A tryptophan on a strand offers the largest aromatic surface of this site on ScmD, a bacterial SynChlorMet cassette protein. The rest of the site spreads over strands, helices and loops, mixing nonpolar side chains with polar and charged ones. Its partner here is a helical minibinder of 93 residues.

Target sequence: MIVMTTNGENIANPQLKPLANTLIVLREDYDDWAILFNPDDGQSFVLNPVSVFIWKRLDGKHTASDMVSEIRNRFLEVPEHAEASVRVFMEALIDRGYAGCEVL

Starting design: SNKEARLEVVRELKEYYQEERKRQGKEGEEYDKIEEELDYLIELIENPPPDNEGYWNLVRGLFEGYAVAVAPYVDEPEVILGFIRRFEEVINN

Here is the predicted structure of the unmutated complex.
């Protein structure tokens, strides 16, 4: 998998369709929170339940807007800035190398 | 110091969240929980065990996860990436 980003320049790109890095391990806990673990460097990223839902759908086929639609169908209260918040999450994962976009 | 720089970032994020919560009138246990988790993170930074590299990897992951959890409740969620990048700078050195 090849990940290409420009640091900070595409944070608001509504067309990003990130693909989860298959090397990253998802470890779910009893309290609905989870940890993404990178075995190569020992770093982790904590996920709340909405973020776990998003992580499982990072298949290169969903934009942030697509994710918000799915989130609204599954969760009762969706904050006003949900789409921008999903982009923040996606960009945080891309910055860490936990997800990326295919380079054509 | 490194500890104080780390604490400053977490405290600023907490204050930003508190100000946004107050401005938007968000009350209830779900909103209080985010502040409680940030307070717990402050405690972890203040009272670290000796010589544990894995500990600071955990702290980094907690901060980033809690910062992302704040993003839906603020007017400009893009500011949260700034907090995450600042924390990365202070925890790697």
């Amino acid at each position: 998998m090849i990940v290409m980003t420009t640091n900070g320049e595409n944070i608001a790109n509504p067309q990003l369709k990130p693909l989860a890095n298959t090397l990253i391990v998802l470890r779910e806990d009893y309290d609905d929170w989870a940890i993404l673990f990178n075995p190569d460097d020992g770093q982790s990223f904590v996920l709340n339940p909405v973020s776990v839902f998003i992580w499982k759908r990072l298949d290169g086929k969903h934009t942030a807007s697509d994710m918000v639609s799915e989130i609204r169908n599954r969760f009762l209260e969706v904050p006003e800035h949900a789409e921008a918040s999903v982009r923040v999450f996606m960009e945080a994962l891309i910055d860490r190398g936990y997800a990326g976009c295919e380079v054509l | 110091s490194n500890k104080e720089a780390r604490l400053e970032v977490v405290r600023e994020l907490k204050e930003y969240y508190q100000e946004e919560r107050k401005r938007q009138g968000k009350e209830g246990e779900e909103y209080d929980k985010i502040e409680e988790e940030l307070d717990y993170l402050i405690e972890l930074i203040e009272n670290p065990p000796p010589d544990n590299e894995g500990y600071w990897n955990l702290v980094r992951g907690l901060f980033e996860g809690y910062a992302v959890a704040v993003a839906p409740y603020v007017d400009e969620p893009e500011v949260i990436l700034g907090f995450i990048r600042r924390f990365e700078e202070v925890i790697n050195n």

Each variant is made from the best design so far and compared with it. All structures, and whether each substitution helps or harms binding, are computed predictions that no measurement has checked.

## Variant 1

Problem: P72A changes a binder loop, while I80A and R85K change helix 4. How does the combination fare?

Solution: It ranks worse than the starting design. Neither can be placed reliably on the target, so contacts cannot explain the result. The alanines remove a rigid proline and a bulky nonpolar side chain, but no substitution can be blamed individually.

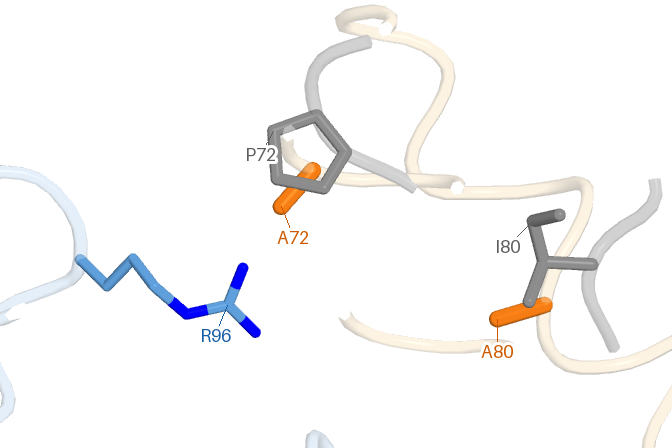
P72A and I80A near target Arg96, with the old binder overlaid on the new pose, old side chains gray, new ones orange and target residues blue. In every panel, a dashed line is a polar contact in that particular model; the text goes by what most predictions agree on, which may be fewer bonds.

## Variant 2

Problem: What follows from N57H and E64R in binder helix 3, together with Y73R in the next loop?

Solution: The variant ranks worse, and its position on the target remains uncertain. The arginines replace an acid and an aromatic ring, shifting the charge toward positive, though there are no contacts to show whether that matters.

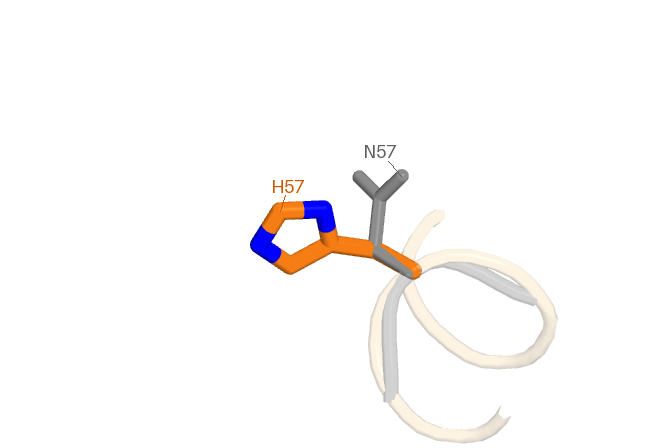
N57H, with the old binder overlaid on the new pose and no target residue near enough to draw.

## Variant 3

Problem: Binder helix 3 takes R60Y and E64Y, and helix 4 takes L81E. Where does this variant rank?

Solution: It ranks worse than the start. Tyrosines offer broad packing surfaces, and glutamate puts a charge where a nonpolar side chain was. With no dependable model of the complex, the cause stays open.

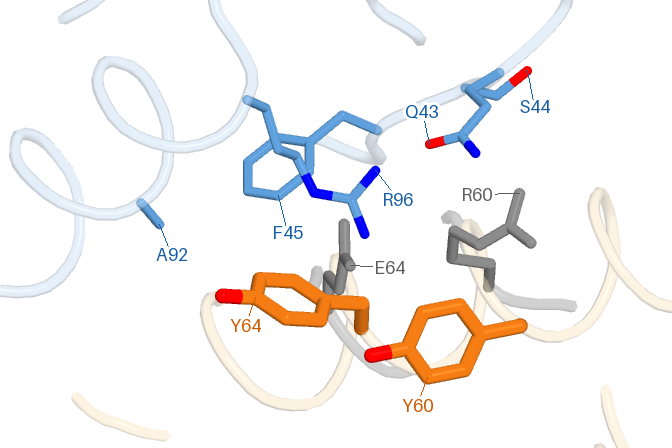
E64Y and R60Y with target Gln43, Ser44, Phe45, Ala92 and Arg96.

## Variant 4

Problem: What does R60Y in binder helix 3 do alone?

Solution: The variant ranks about the same, so the start is retained. The original arginine has no reliable placement, and the tyrosine only grazes target Arg96. This suggests that the decline in variant 3 involves E64Y, L81E or both.

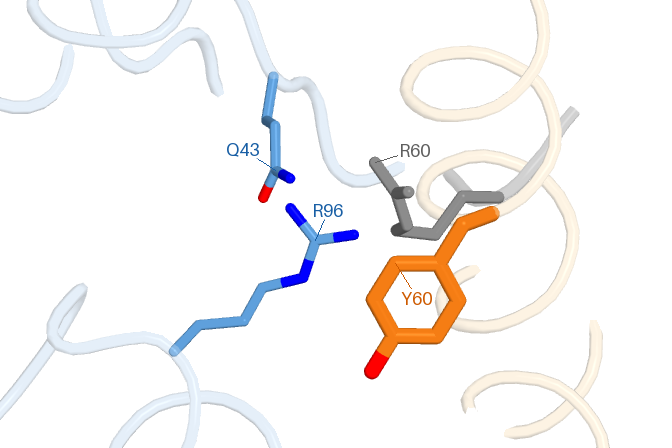
R60Y with target Gln43 and Arg96.

## Variant 5

Problem: G61N adds a polar side chain to binder helix 3, and L81F adds a ring to helix 4. What is their effect?

Solution: Together they rank worse. Both substitutions need more room, so crowding is conceivable, but neither design docks clearly enough to show it.

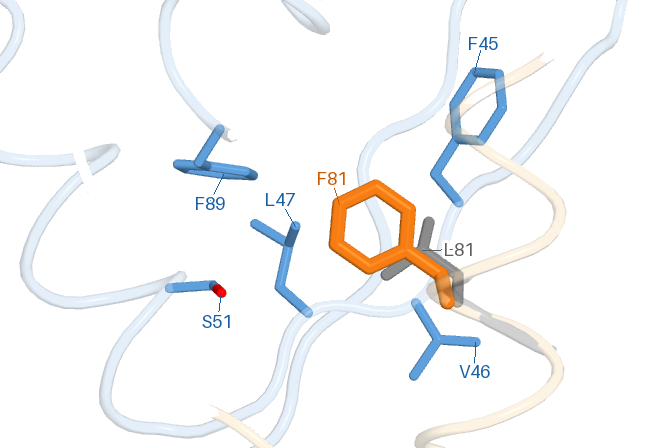
L81F with target Phe45, Val46, Leu47, Ser51 and Phe89, the old binder overlaid on the new pose.

## Variant 6

Problem: How does the binder respond to P72N, in the loop between helices 3 and 4?

Solution: It ranks worse, with no trustworthy contacts before or after. Proline restricts the backbone, so asparagine may loosen this loop, as alanine may in variant 1.

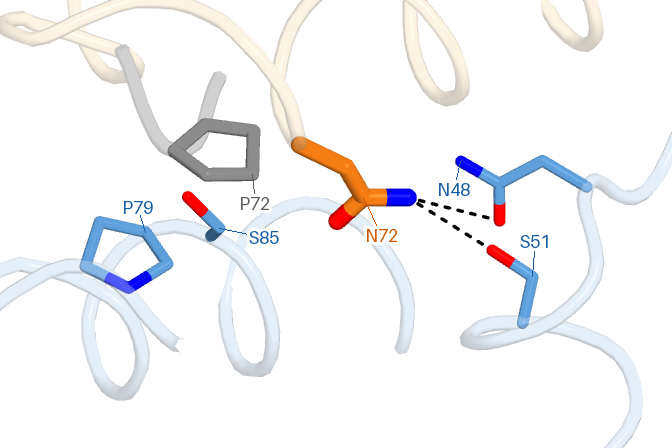
P72N with target Asn48, Ser51, Pro79 and Ser85.

## Variant 7

Problem: L81V shortens a nonpolar side chain in binder helix 4. Does the ranking move?

Solution: Yes, valine ranks worse than leucine. Its shorter reach and lower preference for helices are possible reasons, although the interface is too uncertain to confirm either.

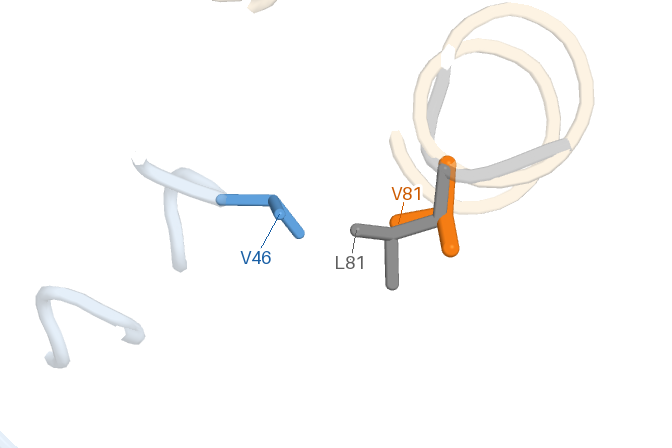
L81V with target Val46, the old binder overlaid on the new pose.

## Variant 8

Problem: Y66M exchanges an aromatic ring in binder helix 3 for a flexible chain. How do the two compare?

Solution: The methionine variant ranks worse. Neither design settles convincingly on the target, so a preference for a flat ring here is only an inference.

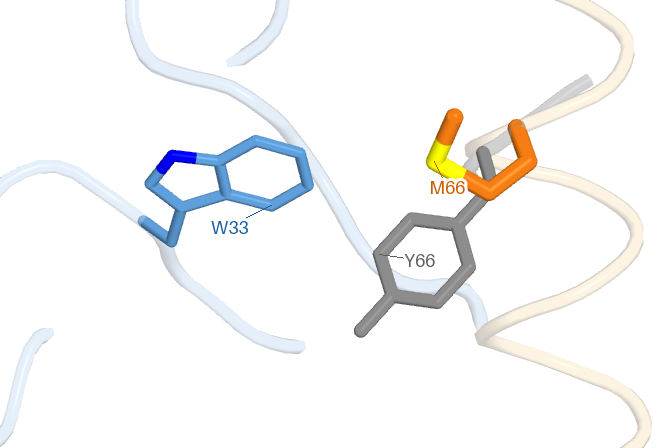
Y66M with target Trp33.

## Variant 9

Problem: What happens when G61P places proline in binder helix 3?

Solution: The result ranks worse, and the start remains the best design so far. No reliable contacts are available, but proline lacks the backbone NH that a helix uses for hydrogen bonding and may distort this segment.

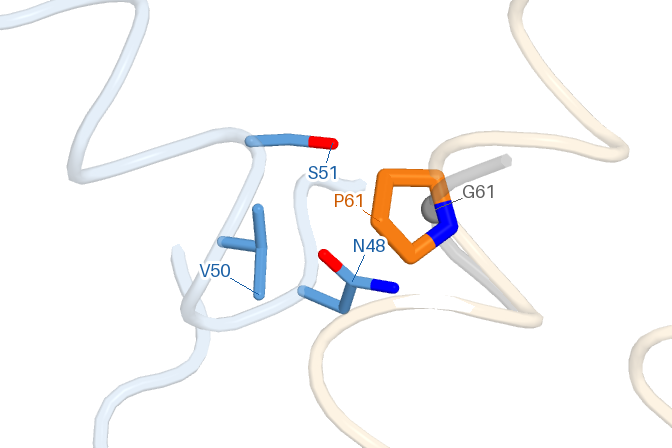
G61P with target Asn48, Val50 and Ser51, the old binder overlaid on the new pose.

## Variant 10

Problem: E37R, A69E and L81T alter binder helices 2, 3 and 4, respectively. How does this set fare?

Solution: It ranks far better and becomes the best design so far. The binder now has a well-defined position on the target. Its Arg37 and Glu69 both lie against target Trp33, while Thr81 packs against target Glu91 and hydrogen-bonds to it. Long charged side chains have carbon stems that can cover a ring while their tips stay in water, which may suit Trp33. The substitutions arrive together, so none earns the credit alone.

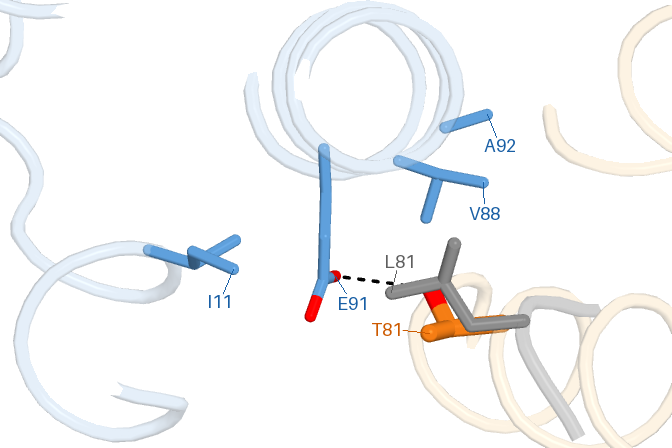
L81T with target Ile11, Val88, Glu91 and Ala92.

## Variant 11

Problem: Y66N in binder helix 3 accompanies E78W and T81G in helix 4. What is the outcome?

Solution: The variant ranks far worse than variant 10 and has no clear placement. Before the change, binder Tyr66 rests on target Trp33, Thr81 hydrogen-bonds to target Glu91, and Glu78 skims target Ala84, Arg87 and Val88. Losing the ring, adding bulk at the edge and putting flexible glycine in a helix could each contribute.

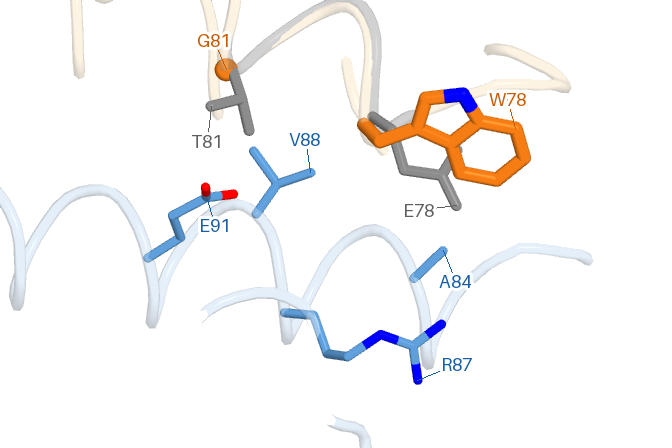
E78W and T81G with target Ala84, Arg87, Val88 and Glu91, the variant overlaid on the earlier pose.

## Variant 12

Problem: Where do Y66A in binder helix 3 and P77M in helix 4 leave the design?

Solution: It ranks far worse, and the modelled complex becomes unreliable. Alanine lacks the ring that binder Tyr66 lays against target Trp33. Methionine replaces a compact proline nestled against target His81, Ala84 and Ser85. Every replacement of Tyr66 so far accompanies a decline, though this pair does not separate the two effects.

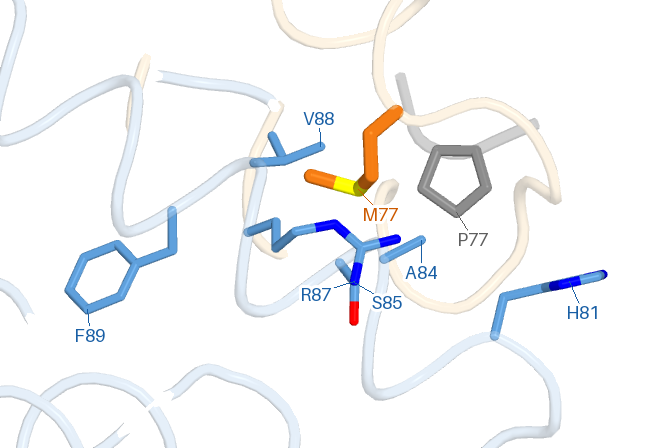
P77M with target His81, Ala84, Ser85, Arg87, Val88 and Phe89, the variant overlaid on the earlier pose.

## Variant 13

Problem: L58V in binder helix 3 is paired with P72R in the loop. How does the pair rank?

Solution: It ranks far worse, and the binder can no longer be positioned with confidence. In variant 10, binder Leu58 only brushes target Ser44, whereas Pro72 sits against target Pro79 and Ser85. Losing the proline is a plausible cause, consistent with variant 6, but valine could also disturb the binder's own packing.

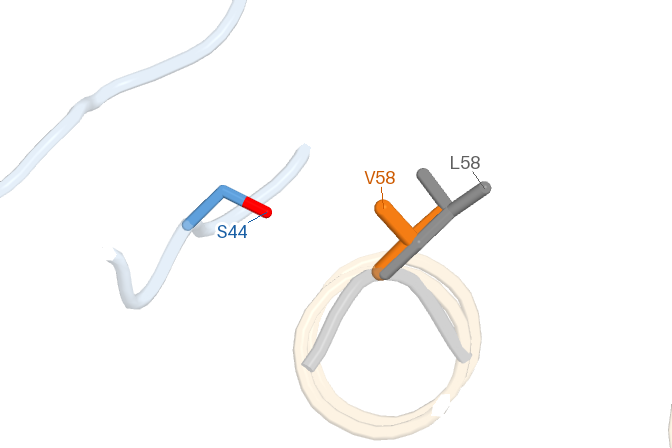
L58V with target Ser44, the variant overlaid on the earlier pose.

## Variant 14

Problem: R60L and T81L put leucines in binder helices 3 and 4. What do they do to the ranking?

Solution: The variant ranks better, and both substitutions are carried forward. Binder Arg60 hydrogen-bonds to target Gln43 and packs against it and Arg96, whereas Leu60 makes only glancing contact with them. Binder Leu81 gives up threonine's hydrogen bond to target Glu91 but spreads across Val88, Glu91 and Ala92. A backbone hydrogen bond between binder Asp75 and target His81 also disappears.

Broader nonpolar packing may outweigh the lost bonds, although neither leucine is tested alone. Since position 81 is back to its starting residue, threonine is evidently not required for a well-defined complex.

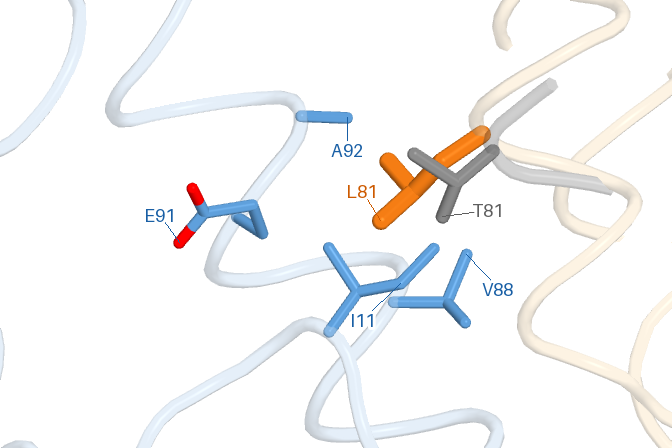
T81L with target Ile11, Val88, Glu91 and Ala92.

## Variant 15

Problem: G61V and G65L give binder helix 3 two more nonpolar side chains. How does the design respond?

Solution: It ranks far worse than variant 14 and loses its defined position. Binder Gly61 forms a hydrogen bond with target Val46, backbone to backbone, and Gly65 lightly meets target Phe45 and Val46. The helix probably approaches this strand too closely to admit larger residues, which also fits the results for variants containing G61N and G61P.

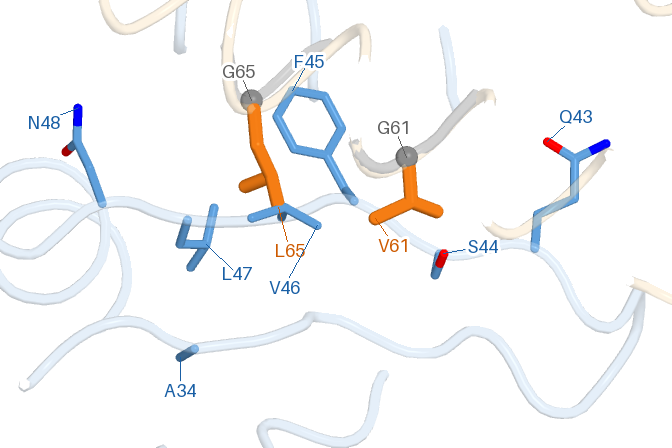
G61V and G65L with target Ala34 and Gln43 through Asn48, the variant overlaid on the earlier pose.

## Variant 16

Problem: E88R reverses a charge in binder helix 4. What is the effect?

Solution: Arginine ranks better, making this the best design so far. The glutamate only grazes target Arg96. The arginine forms a salt bridge with target Asp95 and a hydrogen bond to the backbone of target Ala92. These gains appear to outweigh both its nearness to the positive Arg96 and the loss of binder Glu64's packing against that residue.

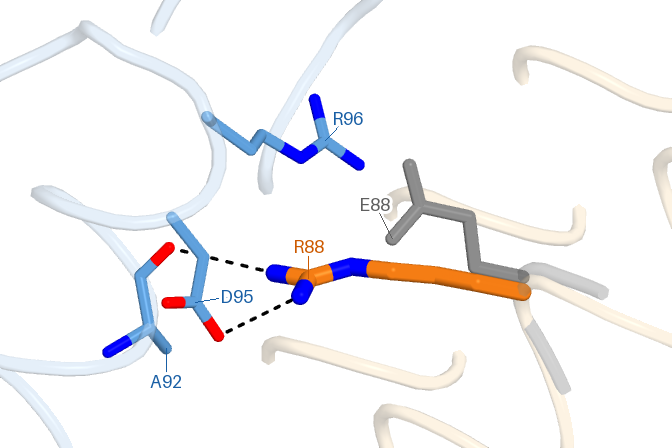
E88R with target Ala92, Asp95 and Arg96.

## Variant 17

Problem: R88V makes the same binder position small and nonpolar. How does it compare?

Solution: Valine ranks worse, so arginine stays. The salt bridge to target Asp95 and the hydrogen bond to Ala92 vanish, and valine finds no lasting contact. Binder Glu64 again packs against target Arg96, apparently without compensating. Of the three residues tried here, only arginine combines long reach with a charge that complements Asp95.

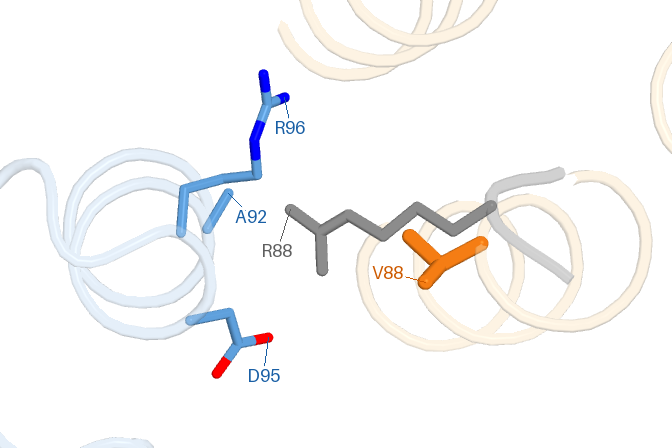
R88V with target Ala92, Asp95 and Arg96.

## Variant 18

Problem: What does Y73M do in the loop after binder helix 3?

Solution: The ranking is essentially unchanged, and the substitution is not kept. Binder Tyr73 leans on target Pro79, while methionine has no persistent partner on the target. That ring contact therefore seems to contribute little to predicted binding.

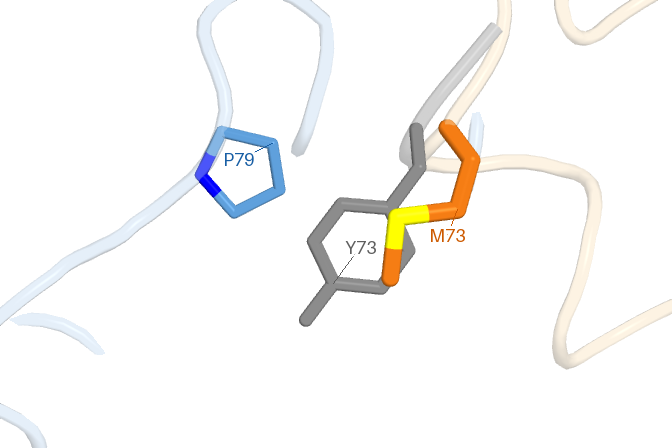
Y73M with target Pro79.

## Variant 19

Problem: E69Y replaces an acid in binder helix 3 with an aromatic residue. Where does it rank?

Solution: It ranks far worse than variant 16. Binder Glu69 lies against target Trp33, but tyrosine meets target Asn48 instead, and binder Glu78 gains contact with target Ile11. That distant change suggests that the bulkier side chain shifts the binder, with the new contacts failing to replace the one at Trp33.

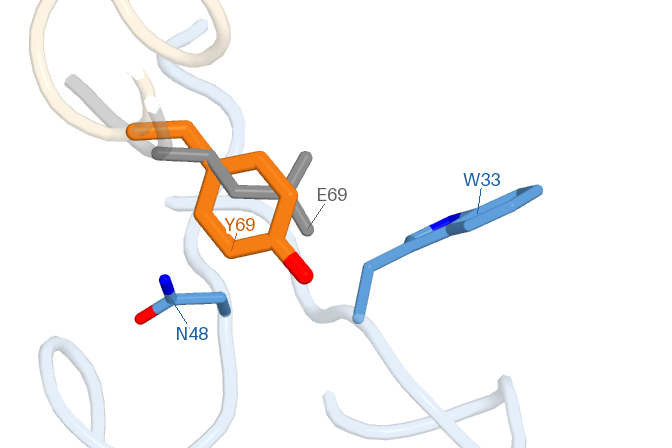
E69Y with target Trp33 and Asn48.

## What the target wants

The best design overall is variant 16, which carries E37R, R60L, A69E and E88R. It ranks far better than the start and has a confidently predicted interface.

Final design: SNKEARLEVVRELKEYYQEERKRQGKEGEEYDKIEERLDYLIELIENPPPDNEGYWNLVLGLFEGYAVEVAPYVDEPEVILGFIRRFREVINN

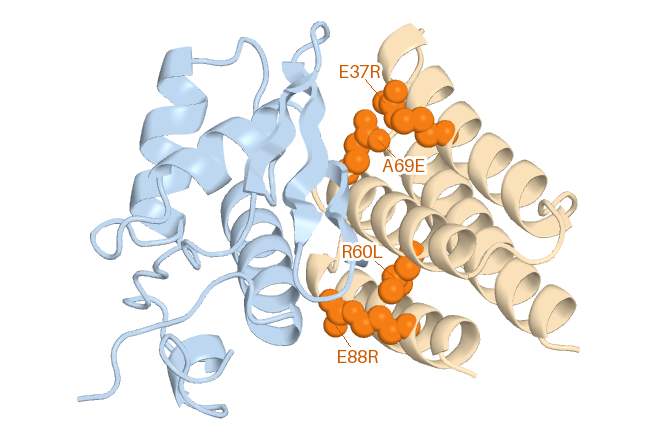
The final complex, with the target pale blue, the binder pale orange and side chains that differ from the start as orange spheres.

The predictions favor surrounding target Trp33 with the binder's aromatic Tyr66 and the long side chains of Arg37 and Glu69, although Arg37 is never tested alone. Along the strand bearing target Phe45 and Val46, they favor glycines at binder positions 61 and 65, with Leu62, Glu64 and Val68 packing alongside.

Toward the target's helix, the favored binder keeps compact prolines at 72 and 77 and nonpolar side chains at 80 and 81, covering target Val88, Glu91 and Ala92. Complementary charges complete the modelled interface: binder Arg85 and Arg88 pair with target Asp95, and binder Glu64 with target Arg96. Binder positions 60 and 73 appear more tolerant.

The predictions argue against filling the glycine positions, removing the ring at 66, replacing Pro72, putting tyrosine at 69, or placing an acid or a short nonpolar side chain at 88.